# Mutating a minibinder against heme oxygenase

The target was heme oxygenase from Alphaproteobacteria, possibly a single domain of it: MLRHGLRTAHDALDASVSRFDLTDIDGTIAFLRLQEAALARCPISEASTATAAAIADLTARARADLHRRGVSCLRMDTPDLSRLHPLALDYVIGGSRLGAEVLQRRWADGPAAELGIGDGYMSAPRYIEIWRDFCASAAEIPGDTALGHRICGNVSELFALFETAADRSFEETQAYV

The starting design was a 75-residue minibinder: MKKSVLYEIYELLMEAFKAAKGLKKEDIDEYKKKKKEYKERAKEIAKESGELDDEDVDAIFNFFFDDAIEKIKKQ

Structure prediction before any mutation:
């Protein structure tokens, strides 16, 4: 049941992020803005050491990429995400790196990559250990428990953060047209 | 809402990892066989969606499973 709810949350996030075309310069910049905004607002004090370091690294890379282009970071409210279970951050951050393999392939063939736009973020370590360690830990947690429900709810809250950042970035891109 | 193909592939990765749990270095061939079986299922999902190609699935699965195989060899 909650896995079906998490499926719905995944569907919504994918639809929201898929609006950004990484084979296009403006799409790449808008994607970097959403990543910086969401990552900067992740509650790293709740994260495992490895995940906190990955969040900090990815945020810094996106921020530097935007600075090199003269593009400002998004302005958005910071949600209260205190007391998230560490495994929820592991899921969201680790899972995003698996999807990033696909996105990096698309970016690499496009004009943004030719111009070095996004190099910092797109060249980041893959951080495979986060996803691997999550899978090992999660195999011992039945999804049909209070703990499983809490983790899934926390994942959905983090997805909502990324969706909000995506909406803000998309809106600002449309405003320039 | 359009169904996320990446979520279905992540579910398959979780299922494959759970099925491989407890395998040891002498079981590496069985582990590689499970990787192949789950990767082929993921490629069918990607093909039905049209959103990911075989190379996308290969990148995801090779990245995840090849690291796991190397760690098993070192144990």
């Amino acid at each position: 049941m909650l896995r079906h709810g998490l499926r719905t949350a995944h569907d919504a996030l994918d639809a929201s992020v898929s609006r950004f075309d990484l084979t296009d310069i403006d799409g790449t910049i808008a994607f970097l803005r959403l990543q910086e905004a969401a990552l900067a607002r992740c509650p790293i004090s709740e994260a495992s050491t490895a995940t906190a370091a990955a969040i900090a690294d990815l945020t810094a890379r996106a921020r530097a990429d935007l600075h090199r282009r003269g593009v400002s970071c998004l302005r958005m409210d910071t949600p209260d995400l205190s007391r998230l279970h560490p495994l929820a951050l592991d899921y969201v951050i680790g899972g995003s790196r698996l999807g990033a393999e696909v996105l990096q392939r698309r970016w690499a063939d496009g004009p943004a990559a030719e111009l070095g736009i996004g190099d910092g973020y797109m060249s980041a370590p893959r951080y495979i250990e986060i996803w691997r360690d999550f899978c090992a830990s999660a195999a011992e947690i039945p999804g049909d428990t209070a703990l499983g429900h809490r983790i899934c709810g926390n994942v959905s809250e983090l997805f909502a953060l990324f969706e909000t950042a995506a909406d803000r970035s998309f809106e600002e891109t449309q405003a320039y047209v | 809402m359009k169904k996320s193909v990446l979520y279905e592939i992540y579910e398959l990765l979780m299922e494959a990892f759970k099925a491989a749990k407890g395998l040891k270095k002498e079981d590496i061939d069985e582990y590689k066989k499970k990787k192949k079986e789950y990767k082929e299922r993921a490629k069918e999902i990607a093909k039905e969606s049209g959103e990911l190609d075989d190379e996308d699935v290969d990148a995801i699965f090779n990245f995840f499973f090849d690291d796991a195989i190397e760690k098993i060899k070192k144990q």

The site was mostly helical. The binder's N-terminus and helix 1 lay along target residues Arg3 to Asp14 and reached target Leu98, Trp131 and Cys135. Binder helix 3 and the loop before it faced target Val102 and Ile128, amid Arg105, Arg106, Arg126 and Arg132.

Every structure and binding outcome here was computed, and none was measured. Each mutant was made from, and compared with, the best design so far, called the incumbent.

## K21N and L52V

In the binder's loops, Lys21 formed a salt bridge with target Glu140, and Leu52 packed against target Val102. Predicted binding after K21N and L52V was about the same, so the starting design remained the incumbent.

Neither new residue held a steady target contact, suggesting that the lost interactions had contributed little.

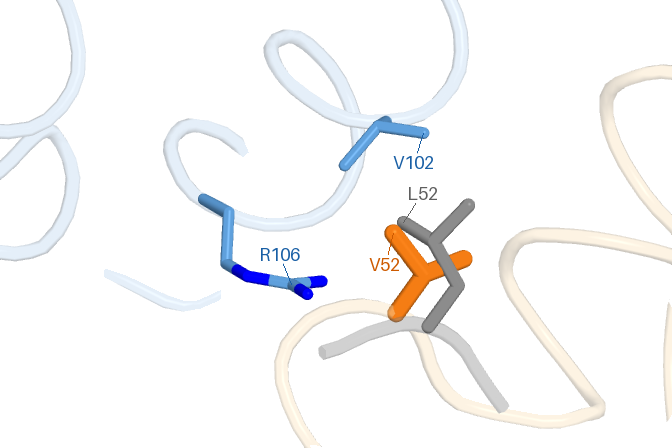
L52V beside target Val102 and Arg106, with the old side chain gray, the new one orange and target residues blue. Each close-up shows one of several predicted models, with close polar atoms joined by dashes; the description keeps to bonds found in a majority of the models.

## M1F and K2A

At the binder's N-terminus, Met1 rested on target Asp11 and Ala12, while Lys2 only grazed that aspartate. With M1F and K2A, the target was predicted to be held more weakly, and the mutant was dropped.

Its pose was too uncertain to assign new contacts, leaving the cause unclear.

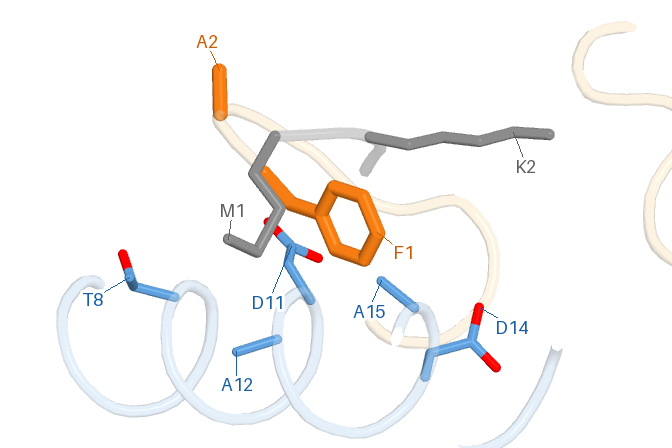
M1F and K2A, laid onto the earlier design's pose, near target Asp11, Ala12 and Asp14.

## E8D and Y10K

In binder helix 1, Glu8 scarcely reached target Arg7. Binder Tyr10 packed against target His10, Gly95 and Leu98 and hydrogen-bonded to the backbone of Gly95 and Gly99. Modelled binding improved after E8D and Y10K, and this mutant became the incumbent.

Asp8 formed a salt bridge with target Arg7. Lys10 hydrogen-bonded to target His10 and lay against Gly95, Leu98 and Trp131, plausibly because lysine combines a hydrocarbon stem with a polar tip. Either mutation could have supplied the gain, which came despite binder Glu51 losing its backbone hydrogen bond to target Arg106.

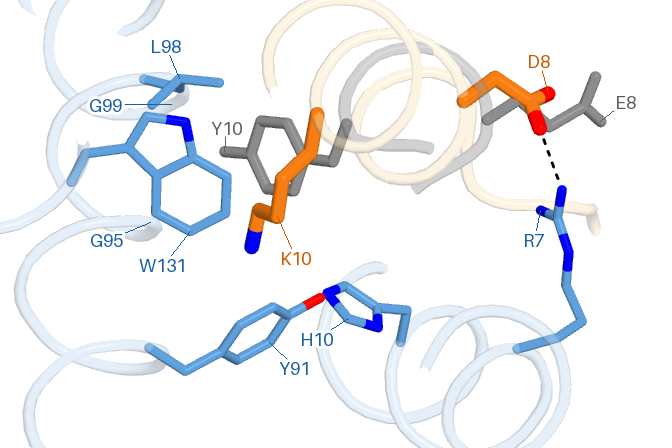
E8D and Y10K with target Arg7, His10, Gly95, Leu98 and Trp131.

## M1R and E55L

Binder Met1 lay on target Asp11 and Ala12, and Glu55, in helix 3, paired with target Arg105. Computed binding after M1R and E55L was essentially unchanged, and the incumbent stayed.

Arg1 only brushed target Asp11, and Leu55 hardly met target Arg105. The lost salt bridge may have been worth little, as is common where water competes for the charges.

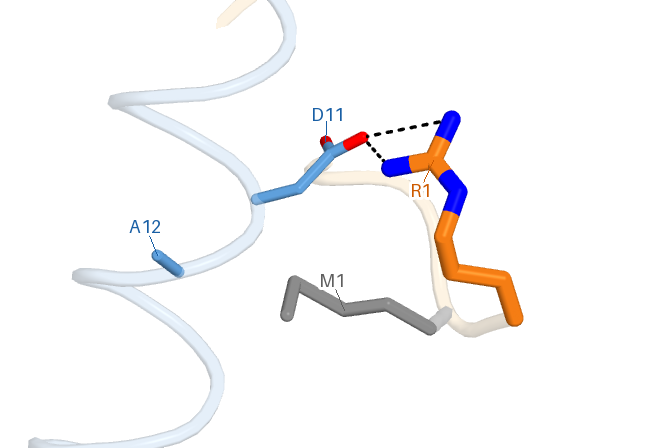
M1R next to target Asp11 and Ala12.

## D56E and A59K

In binder helix 3, Asp56 packed on target Val102 and formed salt bridges with Arg105 and Arg106. Binder Ala59 made only glancing contact with target Glu101 and Arg105. With D56E and A59K, the target was expected to be held about equally tightly, so neither was kept.

Glu56 still touched target Val102 but lost the salt bridges. Lys59 paired with target Glu101 while approaching the like-charged Arg105, so gains and losses may have cancelled.

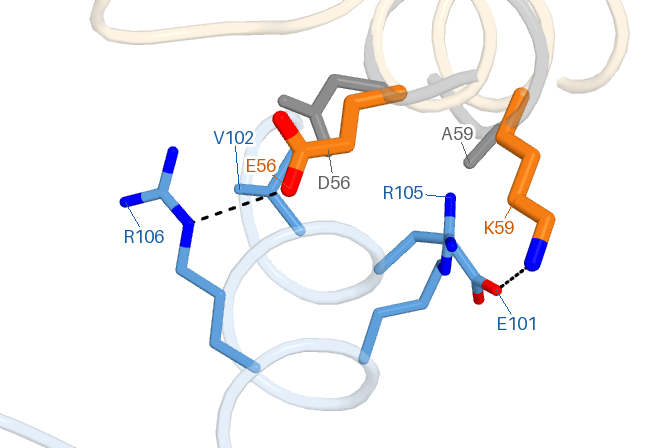
D56E and A59K among target Glu101, Val102, Arg105 and Arg106.

## K71Q

Lys71, late in binder helix 3, lay at the edge of contact with target Arg132. Predicted binding improved after K71Q, which gave a new incumbent.

Gln71 packed against that arginine, and binder Glu51 regained its backbone hydrogen bond to target Arg106. Removing a positive charge probably eased repulsion and let a neutral side chain settle against the arginine.

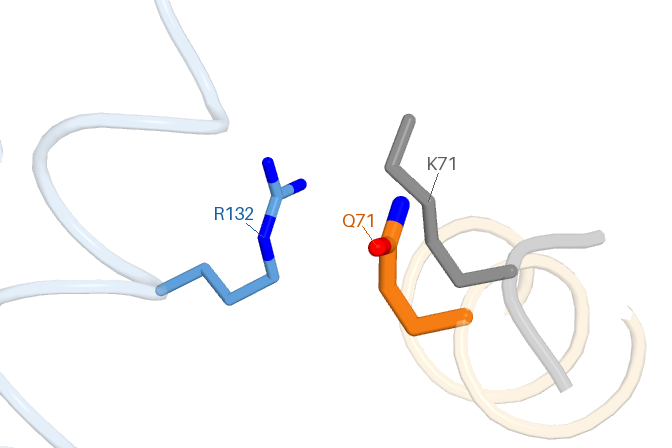
K71Q beside target Arg132, with the old binder laid onto the new pose.

## F17M and F63L

Binder Phe17, in helix 1, packed on target Trp131 and Cys135. Binder Phe63, in helix 3, lay against target Arg126 and Ile128. Binding after F17M and F63L was predicted to be stronger, and both were carried forward.

Met17 touched target Arg132 and Cys135, while Leu63 kept its predecessor's partners. Binder Lys10, Lys18 and Ala59 gained contact with target Tyr91, Ala139 and Glu101, respectively. Trimming bulk may have let the helices seat better, though neither mutation was tested alone.

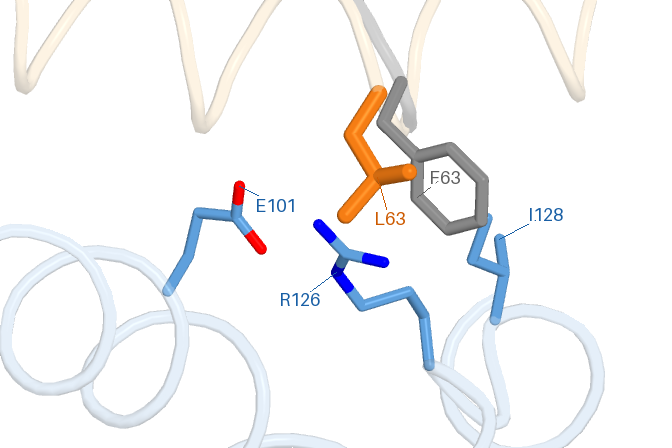
F63L with target Glu101, Arg126 and Ile128.

## M17Y

Binder Met17 rested on target Arg132 and Cys135. With M17Y, the target was modelled as held about as tightly as before, and the incumbent stood.

Tyr17 kept those partners and added target Trp131. Binder Lys10 gained packing on target His10 but left Tyr91, and binder Lys18 left target Ala139. The ring apparently redistributed contacts without a net benefit.

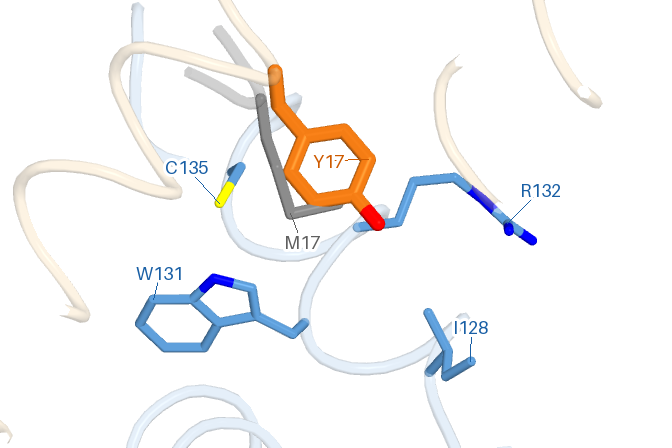
M17Y with target Ile128, Trp131, Arg132 and Cys135.

## G22N and L52F

In the binder's loops, Gly22 had no lasting target contact, and Leu52 touched target Val102. Computed binding was little changed after G22N and L52F, and neither was retained.

Asn22 stayed off the target, and Phe52 reached only the same valine. Binder Leu6 gained target Leu98, while binder Lys10 and Ala59 lost some packing. Position 52 seemed indifferent to side-chain size.

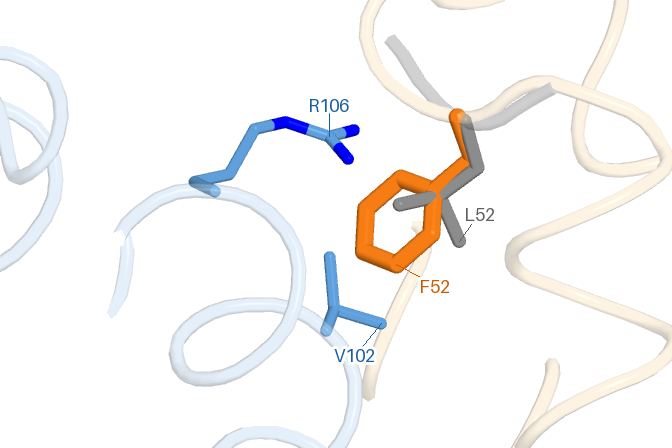
L52F near target Val102 and Arg106.

## L6M, M17Y, Y38L and D56E

In binder helix 1, Leu6 touched target Gly99, and Met17 touched target Arg132 and Cys135. Tyr38, in binder helix 2, had no steady target partner. Binder Asp56 met target Val102, Arg105 and Arg106. Predicted binding after these four mutations was stronger, making this mutant the incumbent.

Met6 spanned target Leu98 and Gly99, Tyr17 added target Trp131, and Leu38 stayed off the interface. Glu56 kept target Val102 and the Arg106 salt bridge, but both it and binder Asp53 lost their pairing with target Arg105. Since M17Y and D56E had appeared in neutral mutants, methionine's longer reach was a tempting explanation, but Y38L or the combination could also have been responsible.

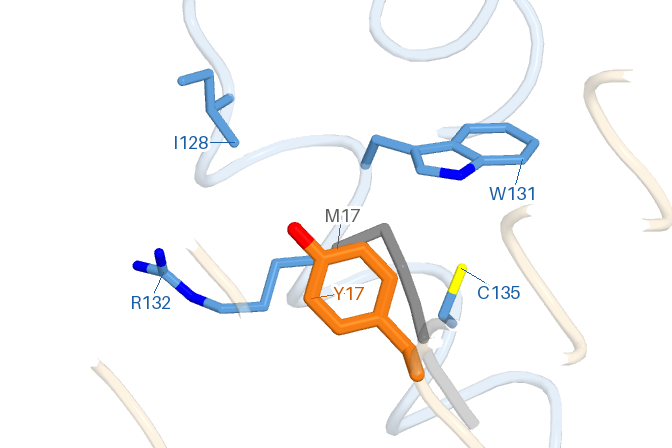
M17Y with target Trp131, Arg132 and Cys135.

## Y7D and Y17E

Binder Tyr7 packed against target Arg3, Leu6, Arg7 and His10 and hydrogen-bonded to the Arg3 backbone. Binder Tyr17 covered target Trp131, Arg132 and Cys135. With Y7D and Y17E, the predicted hold on the target weakened, and the mutant was discarded.

Asp7 lost the ring's contacts and sat near target Asp11 and Asp14, while Glu17 traded target Trp131 for Ala136. Binder Ser4 also lost its backbone hydrogen bond to target Asp11. Lost aromatic packing and repulsion between acids probably outweighed a new salt bridge from binder Glu11 to target Arg7.

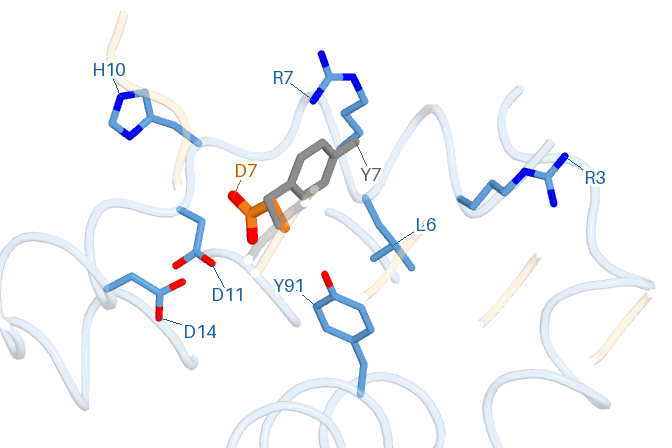
Y7D among target Arg3, Leu6, Arg7, His10, Asp11 and Asp14.

## Y17F, K21P, L63D and D67E

Binder Tyr17 lay on target Trp131, Arg132 and Cys135, and binder Lys21 skimmed target Glu140. In binder helix 3, Leu63 packed on target Arg126 and Ile128, while Asp67 touched that isoleucine and paired with target Arg132. Modelled binding fell sharply after these four mutations, and the incumbent remained.

Phe17 kept only target Arg132, and Pro21 met target Ala136. Asp63 left target Ile128 and approached the like-charged Glu101, while Glu67 lost the salt bridge. Replacing hydrophobic packing with an acid beside an acid was a likely cost, but the blame could not be apportioned.

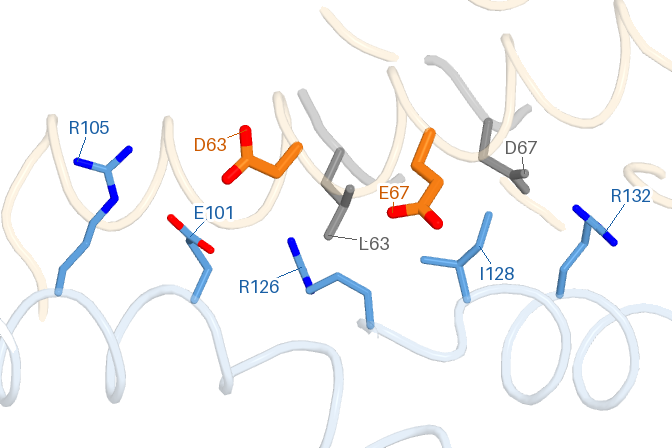
L63D and D67E with target Glu101, Arg126, Ile128 and Arg132.

## E51Q, L52Y, A59L and Q75K

Binder Glu51 sat near target Asp14 and made a backbone hydrogen bond to target Arg106. Binder Leu52 and Ala59 touched target Val102 and Arg105, respectively, and the terminal Gln75 had no steady partner. Binding after these four mutations was computed to be about the same, so none was adopted.

Gln51 kept the hydrogen bond without the charge repulsion, Tyr52 stayed on target Val102, and Lys75 remained free. Leu59 spread across target Glu101, Val102 and Arg105. The contacts did not explain why these apparent gains brought no benefit.

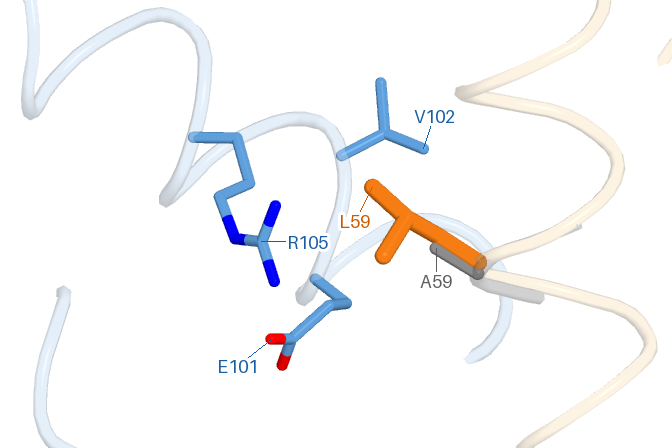
A59L against target Glu101, Val102 and Arg105.

## S4L

Ser4, just before binder helix 1, packed against target His10 and Asp14. It hydrogen-bonded to that aspartate and made a backbone hydrogen bond with target Asp11. With S4L, the target was expected to be held more weakly, and serine was kept.

Leu4 merely touched target Asp14, and binder Met1 came away from target Asp11 and Ala12. This acidic patch probably suited a small hydroxyl better than a bulky side chain unable to hydrogen-bond.

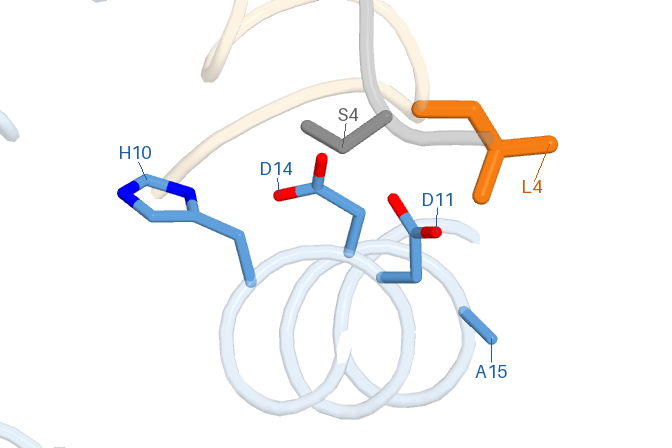
S4L beside target His10, Asp11, Asp14 and Ala15.

## K2R and E51M

Binder Lys2 grazed target Asp11. Binder Glu51 lay near target Asp14 and made its backbone hydrogen bond to target Arg106. Predicted binding was roughly unchanged after K2R and E51M, leaving the incumbent in place.

Arg2 was just as peripheral, and Met51 preserved the hydrogen bond. As with Gln51, removing the charge brought no evident gain, suggesting that the repulsion was mild.

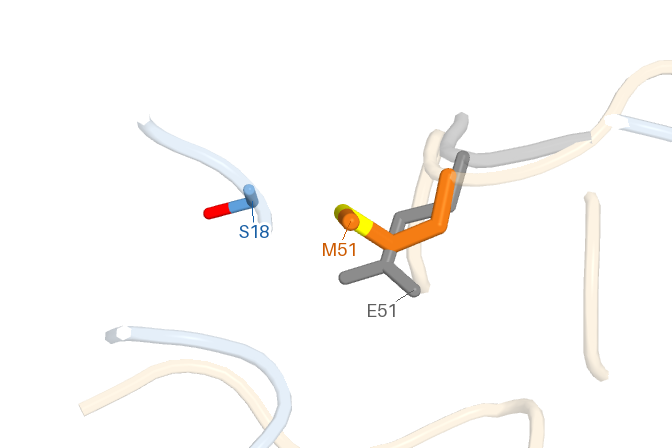
E51M near target Ser18.

## The best design and what this target wants

The best design overall carried L6M, E8D, Y10K, F17Y, Y38L, D56E, F63L and K71Q. It was predicted to bind far better than the start, with a confidently modelled interface.

Its sequence was: MKKSVMYDIKELLMEAYKAAKGLKKEDIDEYKKKKKELKERAKEIAKESGELDDEEVDAIFNLFFDDAIEQIKKQ

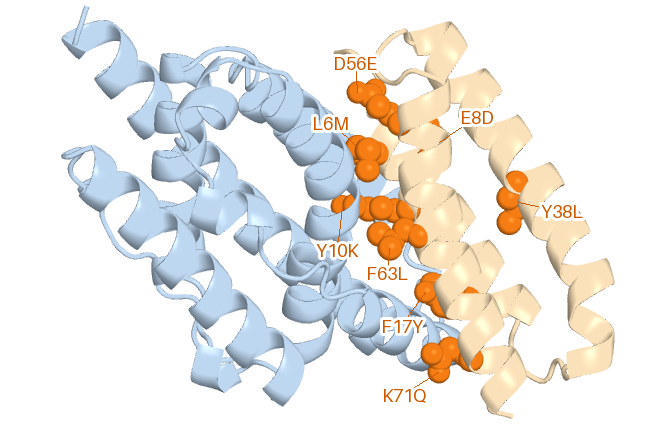
The final complex, with the target pale blue, the binder pale orange and side chains that differ from the start as orange spheres.

Along the target's N-terminal helix, the predictions favored a small hydrogen-bonding residue at binder position 4, an aromatic ring at 7 and a short acid at 8 facing target Arg7. Lysine suited binder position 10, between target His10 and Trp131. Binder Met6, Leu13, Met14, Tyr17, Ile60, Leu63 and Phe64 supplied packing around target Leu98, Val102, Ile128, Trp131 and Cys135, with methionine also serving at 17.

Facing the target's arginines, the favored design had acids at binder positions 56 and 67 and neutral glutamine at 71. Binder positions 51, 52 and 59 tolerated varied side chains.

The predictions argued against leucine at binder position 4 and lysine at 71, the preferences shown by single mutations. Less directly, they disfavored acids in place of the packing residues at 7, 17 and 63, especially near target Asp11, Asp14 or Glu101.